# Reading a binding site, mutation by mutation, on an HSP90-like ATPase domain

A tyrosine sits near the start of a helix in our target, a histidine kinase/HSP90-like ATPase domain-containing protein from Actinomycetota. Around it lie an exposed strand edge and helices carrying both greasy and charged side chains.

Target sequence: MTRSRRRRSSPVDPMVNVELQIPARSPYVGVVRLALSSLARTAGMDEEALDDLKIAVSEACANAVLAGEEAGSDEAITVHWIEDGERLMVDIADPSGSPPDPDAAELDTGGFSSRLVMSRALLETLVDSCEIESVPTGGIRTRLVVNRPAG

Starting minibinder, 94 residues: MSEEELLNLSREELVEALRERLKEFDEKGDGVKDFQITFEMEITESSEELIEALLKYVRKIAEENGLEVEVELETDDEGPRIQLKITLTEEEEE

Modelled complex:
């Protein structure tokens, strides 16, 4: 039997799925960094990719804390670490955030809207992809993806 | 430095610049009070190592700041899931 590329099979269940909730306050972002360091090393991520991911997640969490301060909310930030055979993913659920809006950023040069647009661009430099989506119940979810090396 | 200048940096320079930005963010440092951190994960061979490392870290922070740590670990009989709850409270004065 020859091994060849086949059509994509059914989606594979995540091999690892870890959820962490923290208060939306700056001192607790360090807990996220610790958890990610342990999870990423267990997953075999190289140190350079891990350093980049930690910075990207920290920036996403900082944006969530700032959004909560602006909204006067202390709702928790939820962080999901998800591994499957092809990718490592970190989802950050920010209950107070809004998607980056280039039109709002143009009207608010140098303000928080401008920061969010630029922050998204910076995150895309650090990881393989960054997707930001509105959540139906309110807020946003930022998905940071690091593709596994060949093998 | 402008945002545009940040985009022209090498990856190493960008990481360092963002570290400095986040260091200033971290130095705000307020809001230490009673709170709960939760972990939920499926039981795997690596679950024990992760939980142990996290508890070791949190206990060190608690000790350095005069906080008490209360830990609840629940396993779900219907599935291979662990829930870890870590509560940090201020120690009573003696």

Every structure and outcome here is a computer prediction of binding, not a measurement. That tyrosine is the target's Y28. Mutations always refer to the binder, and each design is made from the running best and compared with it.

## 1. What does F35Y+F39L do to the first strand?

Prediction: The pair is computed to be favorable. Binder F35 touches only target P23, whereas tyrosine also reaches Y28 and hydrogen bonds to R25, plausibly because its hydroxyl suits this partly polar patch. Leucine at binder position 39 keeps target L20 and lets go of V18. Neither mutation is tested alone, and both enter the running best.

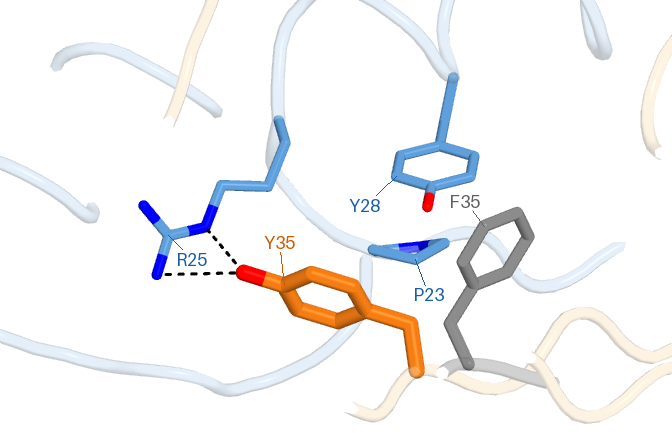
F35Y beside target P23, R25 and Y28, with the old side chain gray, the new one orange and target residues blue. Here and below, any dashes link polar atoms that lie close in one sampled model; a bond that most other predictions lack is treated as absent in the text.

## 2. How does L14F+Y57N+I61L fare?

Prediction: It is predicted to weaken binding greatly, and no reliable bound structure emerges. In the running best, binder L14 rests on target L122 and T125, Y57 covers target G30 and V31, and I61 meets target Y28. Small, polar asparagine may be a poor replacement for a ring lying across a helix, but the three mutations cannot be separated.

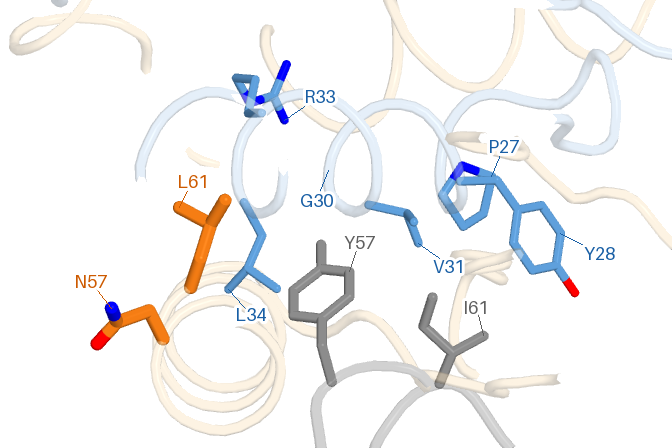
Y57N and I61L laid onto the earlier design's pose, near target Y28, G30 and V31.

## 3. What happens with L7V+R11P+K33Y?

Prediction: This set is computed to be highly unfavorable, again leaving the binder's placement uncertain. Binder R11 normally forms a salt bridge with target D52 and hydrogen bonds to the backbone of T125 and L126. Proline can do neither and may distort its helix, making it the natural suspect. Valine also shortens binder L7, which touches target M118 and A121, while binder K33 has no lasting partner.

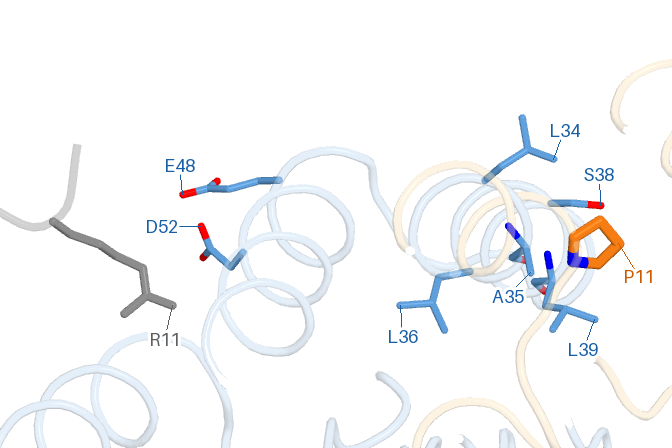
R11P laid onto the earlier design's pose, with target residues including L39, E48 and D52.

## 4. What about other rings, with Y35H+Y57W?

Prediction: Computed binding stays about level. Histidine keeps the tyrosine's neighbors, target P23, R25 and Y28, but moves its hydrogen bond from R25 to Y28. Tryptophan covers target G30 and V31 and adds L34. Elsewhere, the backbone of binder G31 gains a hydrogen bond to target R25, and binder I61 loses target Y28. Both positions seem to tolerate another ring, but the running best stands.

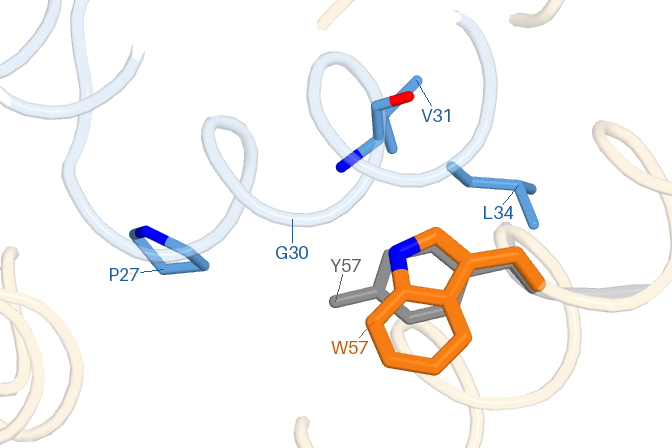
Y57W next to target P27, G30, V31 and L34.

## 5. Does K33Y+I61Y make a difference?

Prediction: The effect is computed to be neutral, and the pair is not kept. Binder position 33 has no steady target partner with either side chain. Tyrosine at 61 retains target Y28 and adds P27, without apparent benefit. K33Y passing quietly here suggests that design 3 suffers from its other mutations.

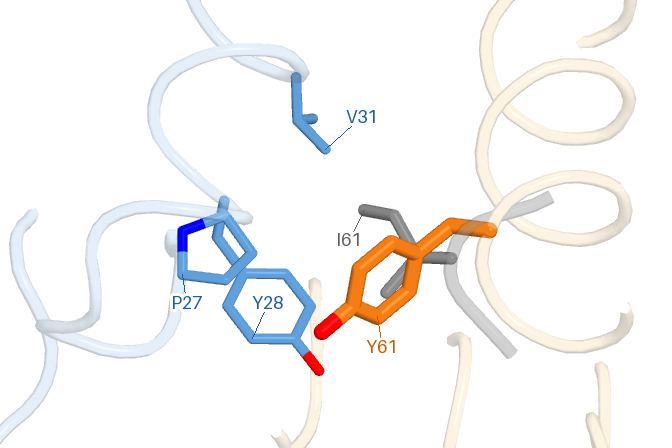
I61Y alongside target P27, Y28 and V31.

## 6. Where does E40R+A53L+P80K lead?

Prediction: Together they are predicted to strengthen binding. Binder E40 pairs its backbone with target E19, which puts two negative side chains close together. Arginine preserves the pairing and turns that repulsion into a salt bridge, the likeliest source of the gain. Binder position 53 touches target L34 before and after, and position 80 stays off the interface. Credit is not isolated, and all three carry forward.

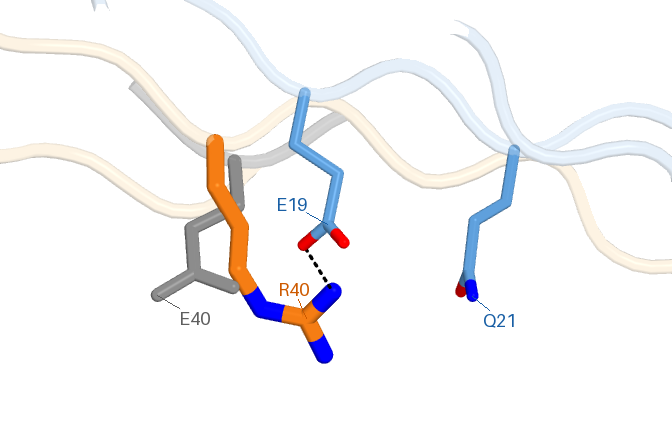
E40R across from target E19 and Q21.

## 7. What comes of R19L+L54F+E78W?

Prediction: A large weakening of binding is predicted. Leucine at binder position 19 keeps target I55 but gives up the salt bridge to D51. Phenylalanine at 54 trades target L34 for L20 and V31, and its bulk may crowd the junction of the target's strand and helix. Binder T38 also loses a hydrogen bond to target Q21. Position 78 makes no steady contact either way.

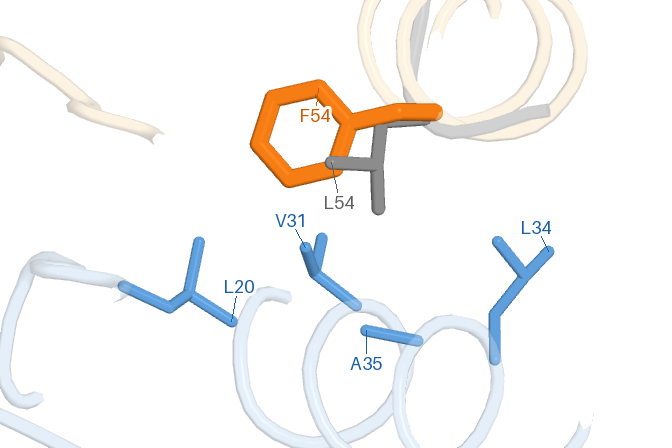
L54F among target L20, V31, L34 and A35.

## 8. How does the interface respond to L14M+E78Q?

Prediction: Little changes in computed binding, so the running best stays. Methionine shifts binder position 14 from target T125 to L122, and position 78 remains out of contact. The bridge from binder R19 to target D51 disappears here too, which suggests its loss alone does not explain design 7.

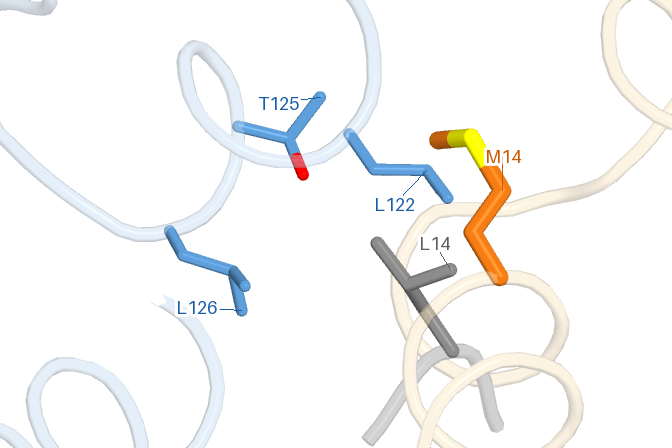
L14M near target L122, T125 and L126.

## 9. What is the effect of K28R+L54V?

Prediction: The combination is computed to be favorable and becomes the running best. Arginine keeps the lysine's salt bridge to target E69, with a broader charged group. Valine swaps the leucine's firm contact with target L34 for glancing ones with V31, L34 and A35. Read with design 7, this hints that binder position 54 prefers less bulk. The contacts do not really explain the gain, especially as links to target D51 and Q21 are lost.

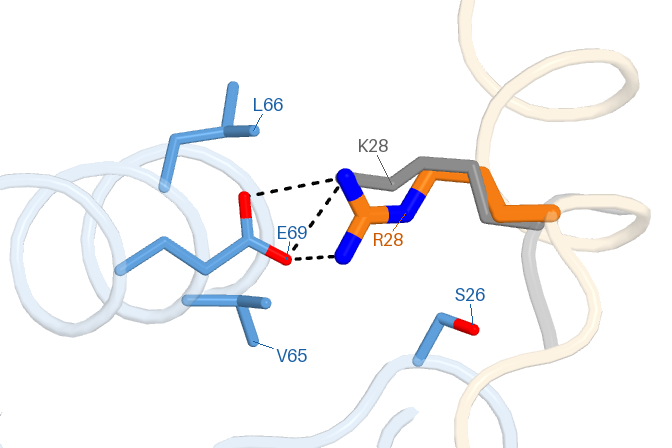
K28R with target S26, V65, L66 and E69.

## 10. What follows from Q36T+L50Y?

Prediction: Binding is predicted to weaken sharply. Binder position 36 only grazes target Q21, I22 and P23 with either residue. Binder L50 nestles against target A35 and L39, while tyrosine leaves A35 for S38 and L39. The long ring may not fit where leucine does. Binder V15 also loses touch with target I55.

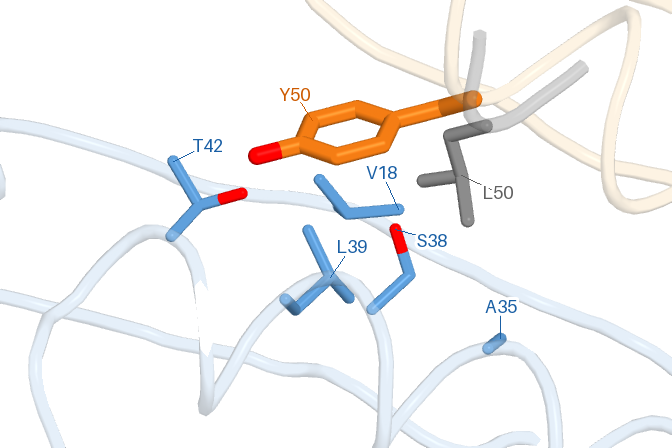
L50Y beside target A35, S38, L39 and T42.

## 11. Does L6V+L14Q move the result?

Prediction: The pair is computed to be roughly neutral and is set aside. Valine moves binder position 6 from target L122 to M118. Glutamine at 14 holds target L122 but drops T125, and binder L18 picks up L122. Since both methionine and glutamine are tolerated, position 14 does not seem to require leucine.

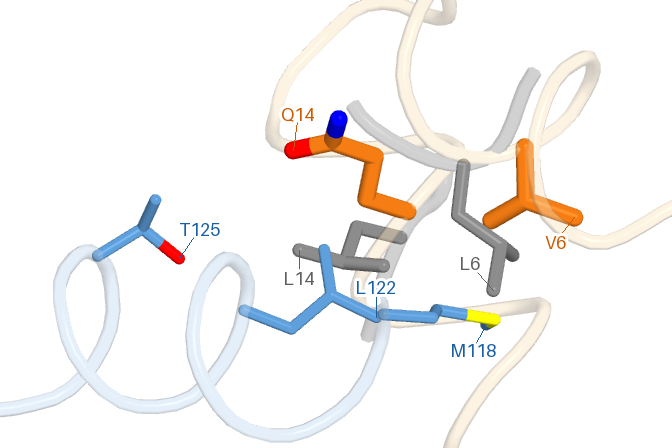
L14Q and L6V near target M118, L122 and T125.

## 12. How does D30Y+V58A play out?

Prediction: These mutations are computed to be unfavorable. Binder D30 touches target R25 and P27 and hydrogen bonds to S26, including its backbone. Tyrosine retains only the P27 contact. Those hydrogen bonds may be worth more than relief from the aspartate's like-charged neighbor, target E69. Alanine at binder position 58 also forfeits a faint contact with target V31.

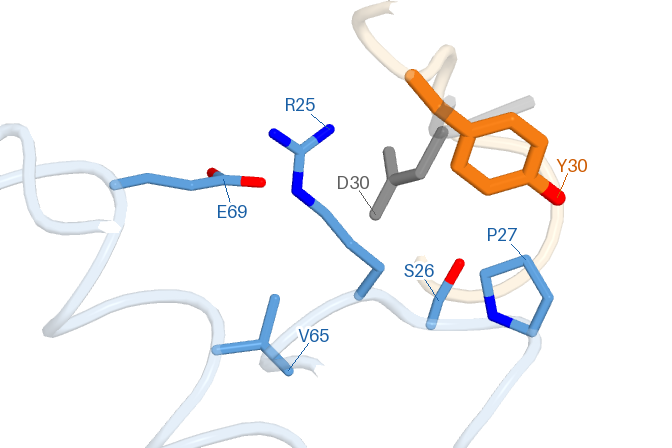
D30Y by target R25, S26, P27 and E69.

## 13. What does I37F+K80T bring?

Prediction: The pair is predicted to weaken binding. Binder I37 lies against target P23 and Y28, but phenylalanine turns to L20, I22 and V31, and binder Y35 loses target Y28 as well. Position 80 has no steady contact before or after, so disturbed packing around the target's tyrosine is a reasonable explanation.

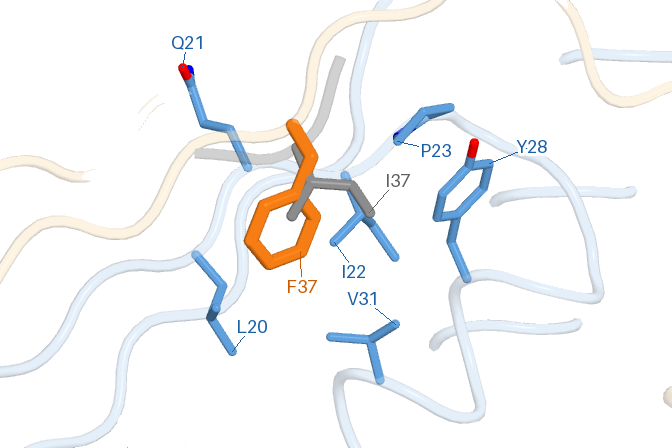
I37F amid target L20, I22, P23, Y28 and V31.

## 14. What happens when D30Y+V32L+L50Y are combined?

Prediction: The trio is computed to be strongly unfavorable. Binder position 30 again loses its hydrogen bonds to target S26, and leucine at 32 drops the valine's light touch on target Y28. Tyrosine at 50 again leaves target A35, this time gaining a hydrogen bond to T42. Both designs containing L50Y fall a long way, which implicates it without isolating it.

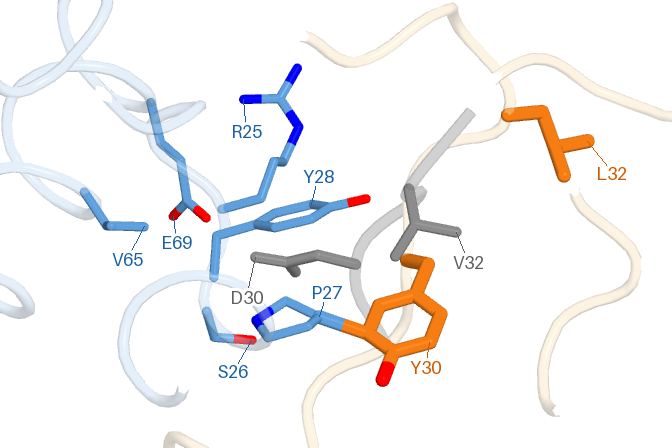
D30Y and V32L near target R25, S26, P27 and Y28.

## 15. How does V32T+L39F compare?

Prediction: Much weaker binding is predicted. Threonine at binder position 32 loses the slight contact with target Y28. Phenylalanine, the starting residue at 39, regains target V18 alongside L20. The contacts hardly account for so large a drop. It fits a preference for leucine at 39, as in design 1, but both designs that replace binder V32 also fare very poorly.

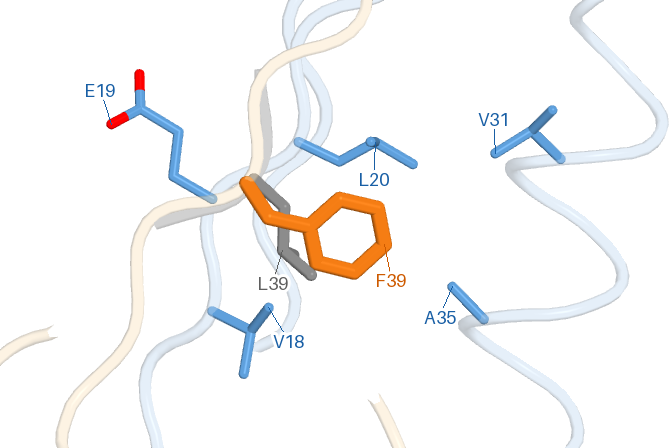
L39F facing target V18, L20, V31 and A35.

## 16. What is the outcome of D26L+R28H?

Prediction: This pair is computed to be unfavorable. Binder D26 bridges to target R33, whereas leucine only touches target V29. Histidine, shorter than arginine and mostly uncharged, loses the bridge to target E69. The missing charge pairs probably explain the decline, though their shares are unknown.

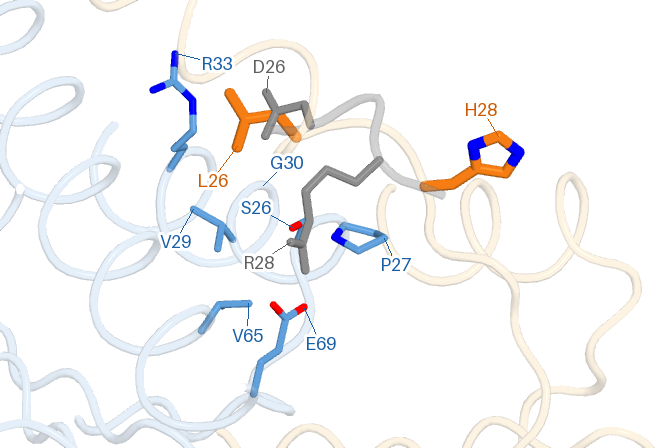
D26L and R28H with target V29, R33 and E69.

## What this target wants

The best overall is design 9, carrying K28R+F35Y+F39L+E40R+A53L+L54V+P80K. It is predicted to bind far more strongly than the start, with a confidently modelled interface.

Final sequence: MSEEELLNLSREELVEALRERLKEFDERGDGVKDYQITLRMEITESSEELIELVLKYVRKIAEENGLEVEVELETDDEGKRIQLKITLTEEEEE

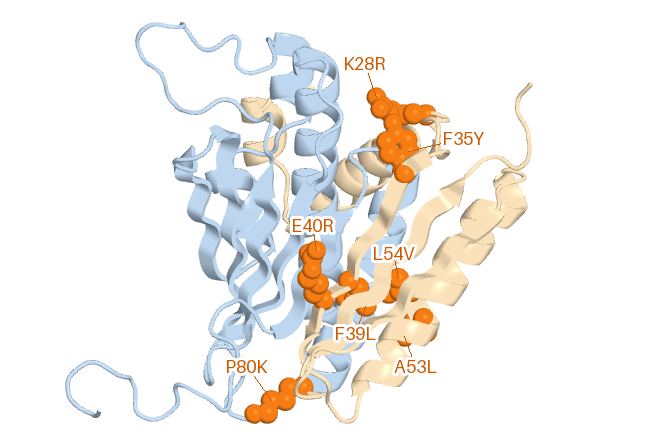
The final complex, with the target pale blue, the binder pale orange and side chains that differ from the start as orange spheres.

The predictions favor a binder that pairs with the target's strand at E19 and Q21 and answers its charges: binder R40 for target E19, R28 for target E69, D26 for target R33 and R11 for target D52. They also favor a small hydrogen-bonding residue, binder D30, beside target S26.

Around target Y28, the favored arrangement is a polar ring at binder position 35, isoleucine at 37 and valine at 32. A ring at 57 covers target G30 and V31, while aliphatic side chains suit binder positions 39, 50, 53 and 54. Binder L18, L22 and F25 supply nonpolar contact along the target helix from I55 to V65, though they are never varied. Binder positions 14, 33 and 61 appear more forgiving.

Because every design combines mutations, each preference is an inference. The predictions argue against large aromatics at binder positions 30, 37, 39, 50 and 54, proline at 11, asparagine at 57, and giving up the salt bridges at 26 and 28.